# Stepwise changes to a minibinder against an HNH nuclease domain

An arginine in a loop stands out at this site on the target, an HNH nuclease domain-containing protein from Eubacteriales, where it borders a largely helical surface. The starting design was a 67-residue minibinder that met this surface with two helices. All structures and binding outcomes here were predicted by a computer model, and none was measured.

Target sequence: MCFPSDICNYTEAGRTKIHSLQKAIDPWTLQQLMQNPIRGKSAELNDNRISLYVAQRGKCAITGDALELGDMNVHHIIPTHLQGDDRYANLVLLTSDAHKLVHAIQEETVQKYLLKLQNCTIHFQRLNKMRKHAGLSEISTNR

Starting binder sequence: NEEAEEAERAMMRRIMRIVRGADRLHDAVEEEFGDDEEVLEEAAELVAALMRVVLRGYRAFRRRIYQ

In silico complex, binder last:
Amino acid sequence: MCFPSDICNYTEAGRTKIHSLQKAIDPWTLQQLMQNPIRGKSAELNDNRISLYVAQRGKCAITGDALELGDMNVHHIIPTHLQGDDRYANLVLLTSDAHKLVHAIQEETVQKYLLKLQNCTIHFQRLNKMRKHAGLSEISTNR
Amino acid sequence: NEEAEEAERAMMRRIMRIVRGADRLHDAVEEEFGDDEEVLEEAAELVAALMRVVLRGYRAFRRRIYQ
Repeated sequence: MCFPSDICNYTEAGRTKIHSLQKAIDPWTLQQLMQNPIRGKSAELNDNRISLYVAQRGKCAITGDALELGDMNVHHIIPTHLQGDDRYANLVLLTSDAHKLVHAIQEETVQKYLLKLQNCTIHFQRLNKMRKHAGLSEISTNR
Repeated sequence: NEEAEEAERAMMRRIMRIVRGADRLHDAVEEEFGDDEEVLEEAAELVAALMRVVLRGYRAFRRRIYQ
């Protein structure tokens, strides 16, 4: 059964565009991660970085933006200075902008990155869980 | 060297077959249960576990190639 493309071409075009921007994991990026561990980081962290990249479908856990080799940050949910480890459950991959939003203390900084990320569908539940572990206040979802 | 690079590319193609299969599984779970974030998180953890197996195999392959 075929469904007509439909009442709002803008909605269909937008959905198709979002789908193409959510392309499958880039083989080149995955290969580079596998062949180029971060110097000075544990073997466990480097393995989990690769596993997270695939499990997160090559996308930032907060913004959904594609993770690029130059813009991929391994974030510790429980920070290392608070005895956080390199186990998979304590790590997440973020873009630089998402990472800065997680750690933003000043309201002006929070607003700066919310504006910068206004075209992303921010996963506020994950963001606020990470901020809580960092000892920071939640960012309201009623914006 | 060129032979090692060709072996790496072949291995990478095989790994990507597995990764694309995992992506299809992810898509199917999201299509059926996408409103349940806990189910989606469990699916992601399963994919991560699969990748741990893949990485173990990849290291064994590299040891054979670069001994």

At the start, the binder's first helix ran from the target's Gln35 past Pro27 and Ile25 to that arginine, Arg57, which paired with the binder's Asp23, Asp27 and Glu30. The second helix lay across the target's Met34, Asp47, Ile50, Ser51, Val54, Ala55 and Tyr88. Each step changed the binder and was compared with the running best.

## 1. V47T

Per the model, V47T probably left recognition of the target intact. The binder's Val47, in the second helix, rested against the target's Val54 and Ala55, and threonine did the same. The two side chains share a branched shape, which may explain why a hydroxyl was tolerated. The change was not kept.

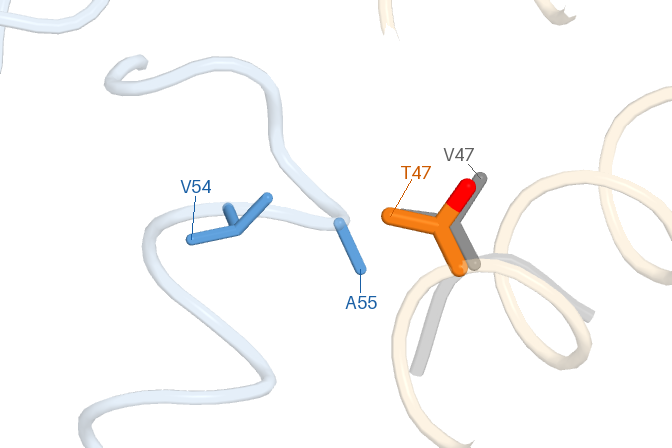
V47T beside the target's Val54 and Ala55, with the old side chain in gray, the new one in orange and target residues in blue. Dashes in these pictures mark polar contacts in a single prediction; the text goes by what most predictions agree on, which may be fewer bonds.

## 2. A44P/E45L

Relative to the running best, A44P/E45L seemed to disfavor complex formation. Before and after, binder position 44 only grazed the target's Ala55 and Tyr88, and position 45 grazed Tyr88. The binder's Val19 gained contact with the target's Val54, but the contacts did not account for the decline. Both changes were dropped.

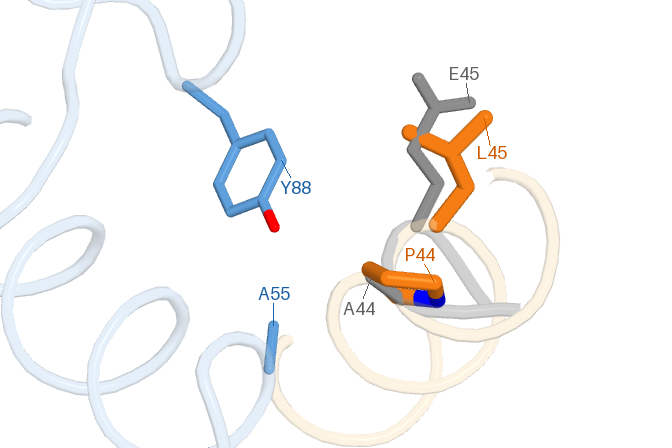
A44P/E45L near the target's Ala55 and Tyr88.

## 3. E8Q/A44L

For E8Q/A44L, the model expected binding to fall. In the binder's first helix, Glu8 had hydrogen-bonded to the target's Gln35, whereas Gln8 hardly reached it. Leu44 packed against the target's Ala55 more fully than alanine had. The binder's Tyr58 and Arg62 picked up Gln35, while its Asp23 lost a backbone hydrogen bond with the target's Arg57. Either change could have been responsible, and neither was kept.

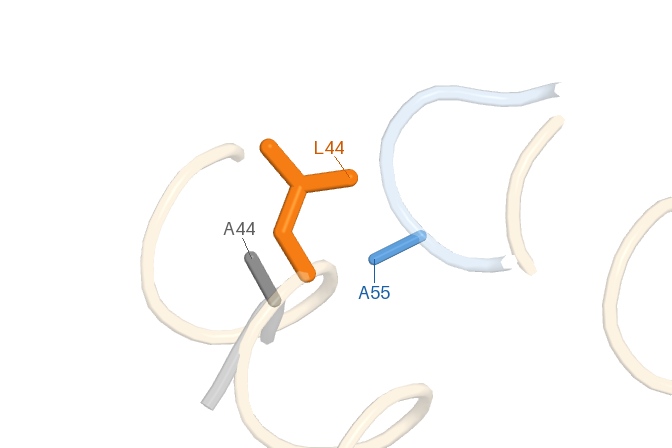
A44L next to the target's Ala55.

## 4. A44P

A44P alone probably impaired recognition of the target, according to the model. The contacts matched those of step 2, with proline still at the fringe of the target's Ala55 and Tyr88. Proline lacks the backbone amide hydrogen that a helix needs, so it may have disturbed the binder's second helix. It was sufficient for a decline without E45L, and Ala44 stayed.

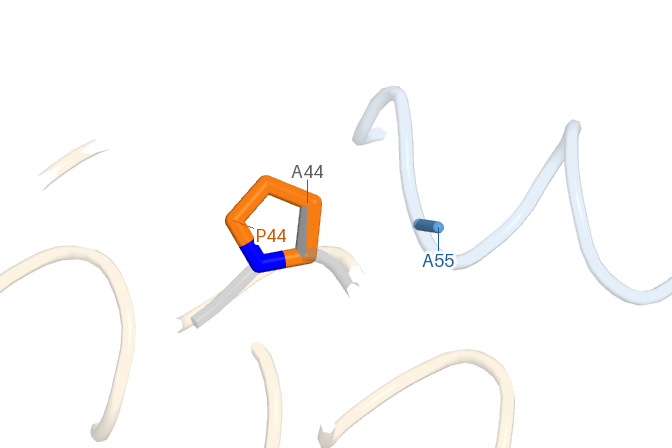
A44P next to the target's Ala55.

## 5. M51W

Compared with the running best, M51W seemed to strongly disfavor complex formation. The binder's Met51, in the second helix, sat against the target's Ser51 and Val54. Tryptophan also reached the target's Leu30, Met34 and Ile50, but the binder's Val47 lost the target's Ala55 and its Leu55 lost Met34. The rigid ring may have wedged the neighboring surfaces apart. Met51 was retained.

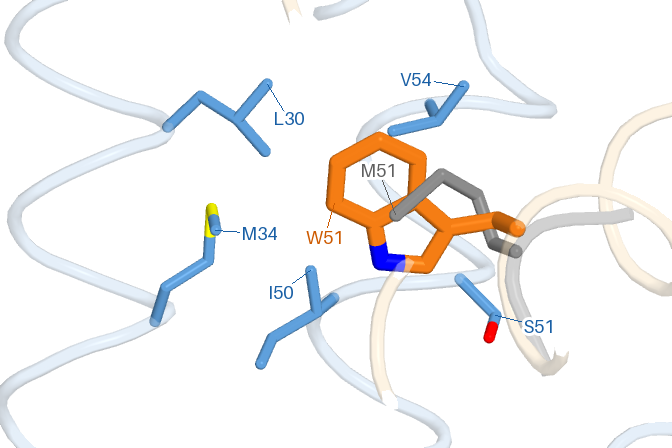
M51W among the target's Leu30, Met34, Ile50, Ser51 and Val54.

## 6. M51E

For M51E, the model expected binding to fall sharply. It could not place this variant on the target with confidence, so no new contacts could be read. A carboxylate is costly to bury beside a residue such as the target's Val54. Together with step 5, this suggested that binder position 51 needed a nonpolar side chain of moderate size, and methionine stayed.

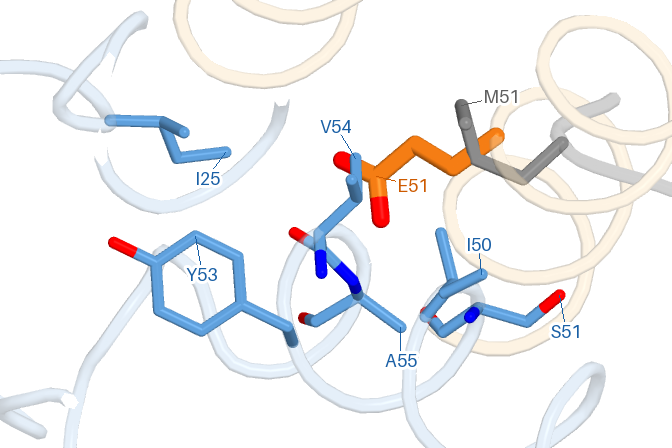
M51E laid onto the earlier design's pose, near the target's Ile50, Ser51, Val54 and Ala55.

## 7. E37D/R59M

Per the model, E37D/R59M probably weakened recognition of the target. Binder position 37 only brushed the target's His123 with either acid. Further along the second helix, Arg59 had formed a salt bridge with the target's Asp47, and methionine found no stable partner. Losing that charge pair was a plausible cause, although it was not isolated. The pair was discarded.

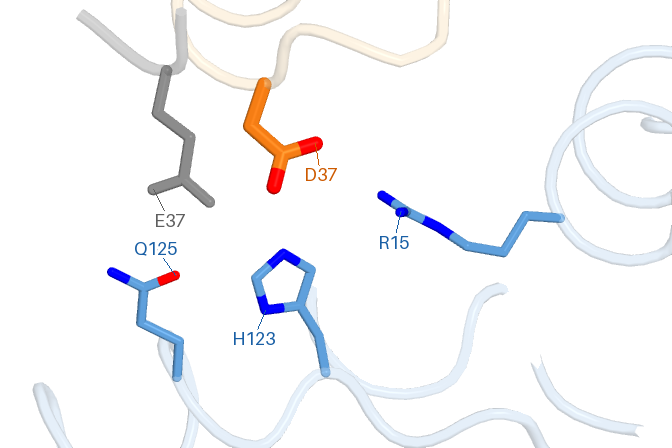
E37D near the target's Arg15, His123 and Gln125.

## 8. D23E

Relative to the running best, D23E seemed to favor complex formation. The binder's Asp23, in the first helix, had held the target's Arg57 through a salt bridge and a backbone hydrogen bond. Glutamate, longer by a methylene, instead packed against the target's Ile25 and hydrogen-bonded to its backbone. The binder's Arg20 also bonded to that backbone, and its His26 gained a backbone hydrogen bond with Arg57.

The extra reach may have secured the target loop around Ile25 while the binder's Asp27 and Glu30 still served Arg57. D23E was carried forward into the running best.

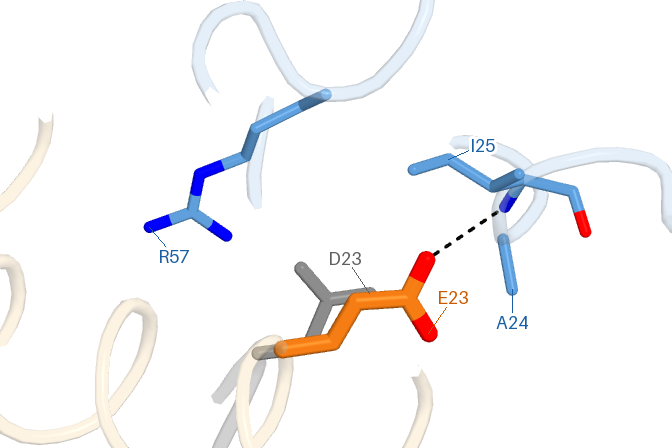
D23E beside the target's Ala24, Ile25 and Arg57.

## 9. M12R/R59V

For M12R/R59V, the model expected a large drop in binding. The binder's Met12, in the first helix, had covered the target's Gln31 and Met34, but arginine kept only Gln31. Val59 could not replace the salt bridge to the target's Asp47. The binder's Glu8 also lost the target's Gln35, and its Leu55 lost Asp47. Nonpolar and polar contacts thus disappeared together, leaving the share of each change unresolved. Neither was kept.

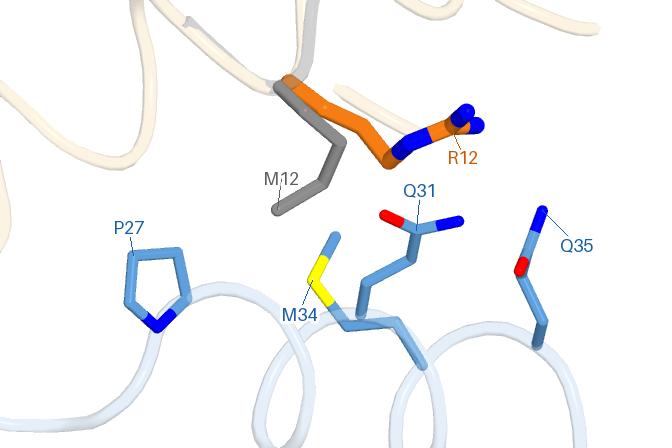
M12R near the target's Pro27, Gln31, Met34 and Gln35.

## 10. M12W/R59H

In the model, M12W/R59H probably left recognition of the target intact. The binder's Trp12 gave up the target's Met34 but lay against Pro27, Leu30 and Gln31, and its Val19 gained Leu30. His59 packed against the target's Asp47 and hydrogen-bonded to it. Unlike the pair in step 9, these changes preserved a nonpolar surface at position 12 and a polar partner for Asp47, which may explain the tolerance. The running best was unchanged.

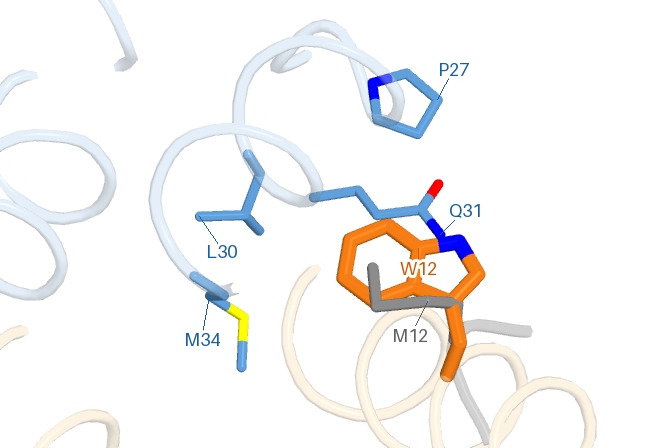
M12W near the target's Pro27, Leu30, Gln31 and Met34.

## 11. D27P

Against the running best, D27P seemed to disfavor complex formation. The binder's Asp27 had formed a salt bridge with the target's Arg57, which proline merely leaned against. The binder's His26 also lost its backbone hydrogen bond with Arg57. The missing charge, distortion of the first helix, or both could have been responsible. Asp27 was retained.

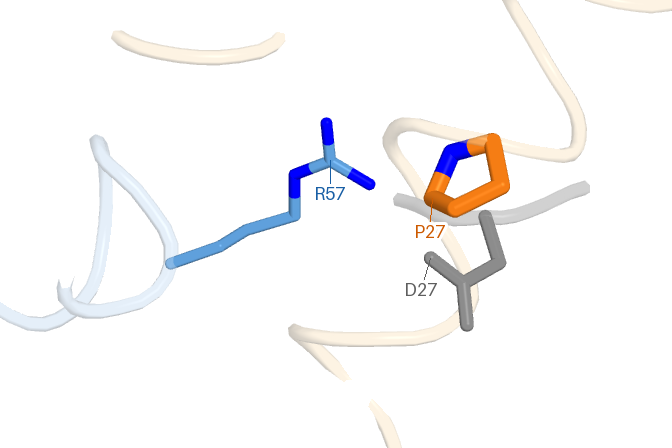
D27P beside the target's Arg57.

## 12. A48N/R62H

For A48N/R62H, the model expected binding to hold. The binder's Ala48 sat against the target's Ser51 and Tyr88, and asparagine kept that packing while adding a hydrogen bond to Ser51. Position 62 stayed marginal to the target's Gln35. Elsewhere, the binder's Glu8, Val19 and His26 gained contacts with the target's Gln31, Val54 and Ala55, respectively, but His26 lost its backbone bond with Arg57. Gains and losses may have canceled, and the pair was not adopted.

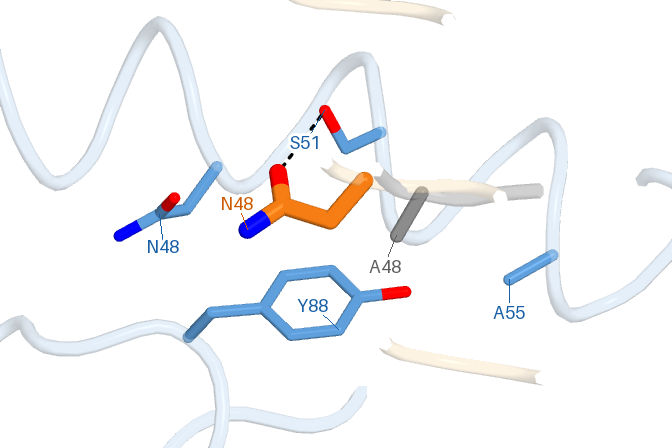
A48N near the target's Asn48, Ser51, Ala55 and Tyr88.

## 13. L55T/R62N

Per the model, L55T/R62N probably made little difference to recognition. The binder's Leu55 packed against the target's Met34, Asp47 and Ile50, which the smaller threonine scarcely reached. Asn62 had no consistent partner. The binder's Ile15 came into contact with Met34, and its Ala48 gained a backbone hydrogen bond with the target's Ser51, perhaps compensating. Neither change was kept.

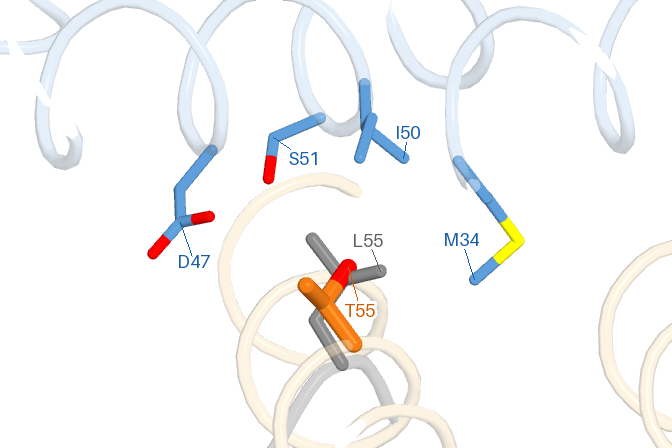
L55T near the target's Met34, Asp47, Ile50 and Ser51.

## 14. E23D/L55I

Relative to the running best, E23D/L55I seemed to leave complex formation unaffected. The binder's Asp23 returned from the target's Ile25 to Arg57, and the bonds gained by its Arg20 and His26 in step 8 disappeared. Ile55 kept the target's Asp47 and Ile50, while the binder's Ile15 took over Met34. Reversing D23E might have been expected to cost something, so either L55I offset it or the advantage of glutamate depended on context. Glu23 and Leu55 stayed.

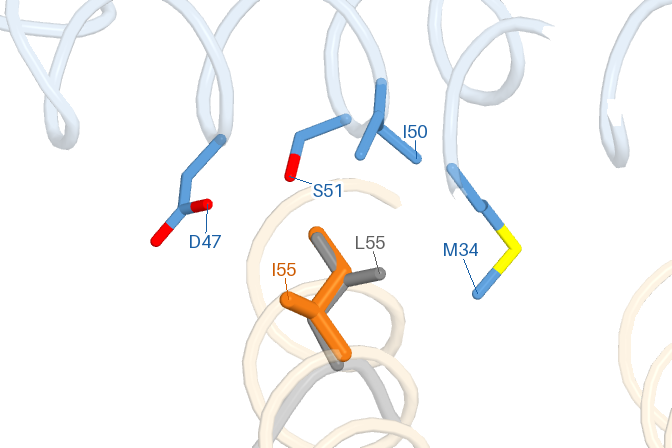
L55I near the target's Met34, Asp47, Ile50 and Ser51.

## 15. M12F

For M12F, the model expected binding to hold steady. Phenylalanine preserved the packing of the binder's Met12 against the target's Gln31 and Met34 and extended it to Gln35. As in step 10, this part of the site appeared to have room for an aromatic ring without rewarding it. The change was not adopted.

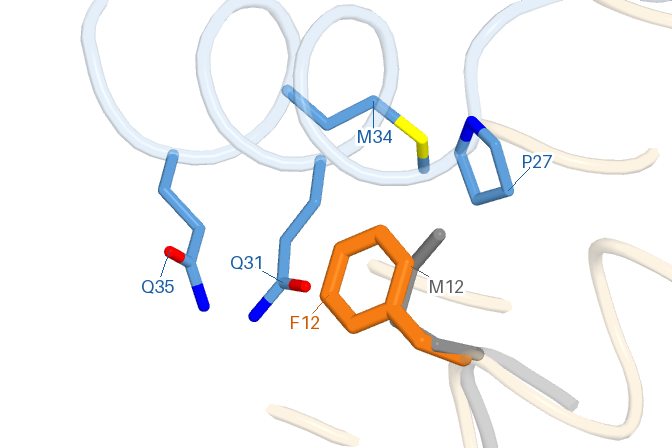
M12F beside the target's Pro27, Gln31, Met34 and Gln35.

## 16. L55R

According to the model, L55R probably impaired recognition of the target. Arginine kept leucine's packing against the target's Asp47 and Ile50 but lost Met34. It added a salt bridge to Asp47 and hydrogen bonds to the Asp47 backbone and the target's Ser51, with which the binder's Ala48 also gained a backbone bond.

Because threonine and isoleucine had been tolerated in paired changes, lost packing alone seemed an unlikely cause. The new bonds may not have repaid the cost of partly burying a long, charged side chain. Leu55 was retained.

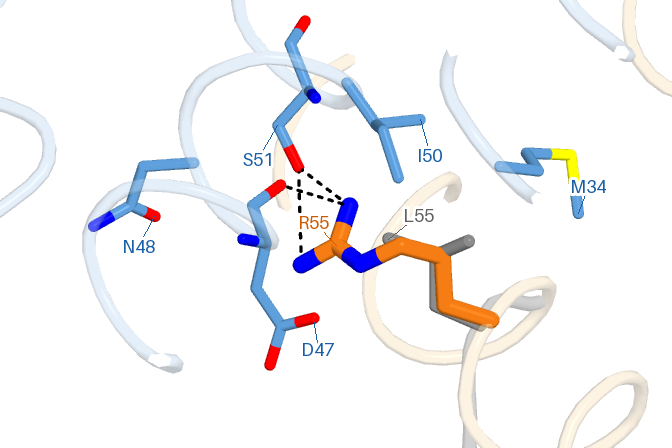
L55R among the target's Met34, Asp47, Asn48, Ile50 and Ser51.

## 17. E30K

Compared with the running best, E30K seemed to leave complex formation unaffected. It replaced the salt bridge between the binder's Glu30 and the target's Arg57 with a pairing of like charges, and the binder's His26 lost hold of Arg57. However, the binder's Glu23 now engaged Arg57, and its Glu37 formed a salt bridge with the target's Arg126. These rearrangements may have absorbed the repulsion. The change was not kept.

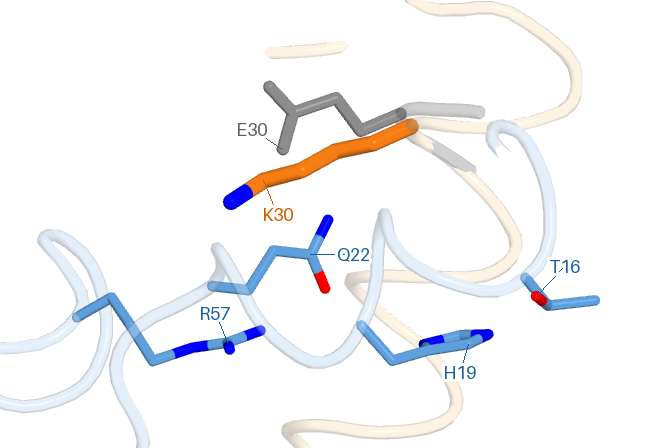
E30K near the target's Thr16, His19, Gln22 and Arg57.

## 18. H26Q/E45A

For H26Q/E45A, the model expected binding to rise. The binder's His26, in the first helix, had packed against and hydrogen-bonded with the target's Arg57. Glutamine kept the packing but bonded instead to the backbone of the target's Ala55, a role suited to its flexible amide. Ala45, like glutamate before it, only skimmed the target's Tyr88. The binder's Glu37 gained a salt bridge with the target's Arg126, although this had also appeared in step 17 without a net benefit. Neither change was isolated, and both were carried forward.

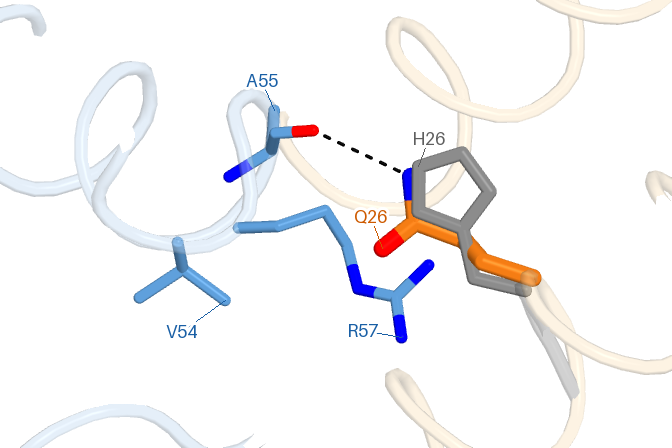
H26Q beside the target's Val54, Ala55 and Arg57.

## The resulting design

The best design overall carried D23E/H26Q/E45A. It was predicted to bind far better than the starting design, and its interface was modelled with confidence.

Final binder sequence: NEEAEEAERAMMRRIMRIVRGAERLQDAVEEEFGDDEEVLEEAAALVAALMRVVLRGYRAFRRRIYQ

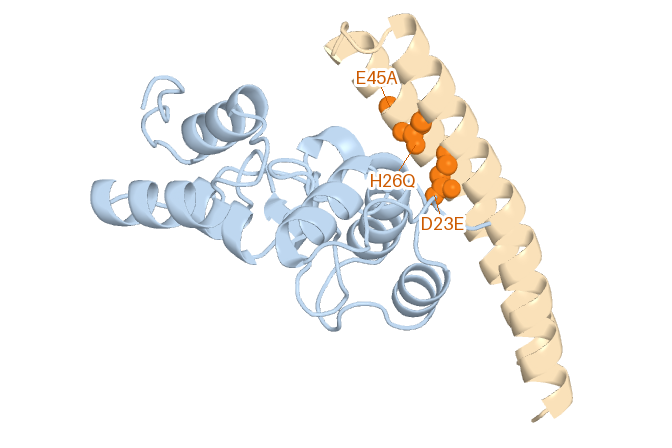
The whole final complex, with the target in pale blue, the binder in pale orange and the side chains that differ from the start as orange spheres.

## What the predictions favor

The predictions favored a nonpolar center of moderate bulk. The binder's Met51, against the target's Ser51 and Val54, was especially sensitive, accepting neither tryptophan nor glutamate. Binder position 12, over the target's Gln31 and Met34, suited methionine or an aromatic residue, and positions 47 and 55 tolerated uncharged, branched side chains. The binder's Met16, Val19 and Tyr58 completed the packing but were never varied.

Around that center, the predictions favored polar side chains able to reach the target's backbone: the binder's Glu23 and Arg20 at Ile25, and Gln26, introduced with Ala45, at Ala55. They also supported keeping the binder's Asp27 opposite the target's Arg57, whereas the charge at position 30 was dispensable. Binder position 59 fared best with arginine or histidine facing the target's Asp47, though it was only varied in pairs.

The changes to avoid, on these predictions, were proline at binder positions 27 and 44, a large ring or an acid at 51, and arginine at 55. Arginine at 12 and nonpolar residues at 59 were also suspect. Extra contacts alone were a poor guide, since both Trp51 and Arg55 added them while lowering predicted binding.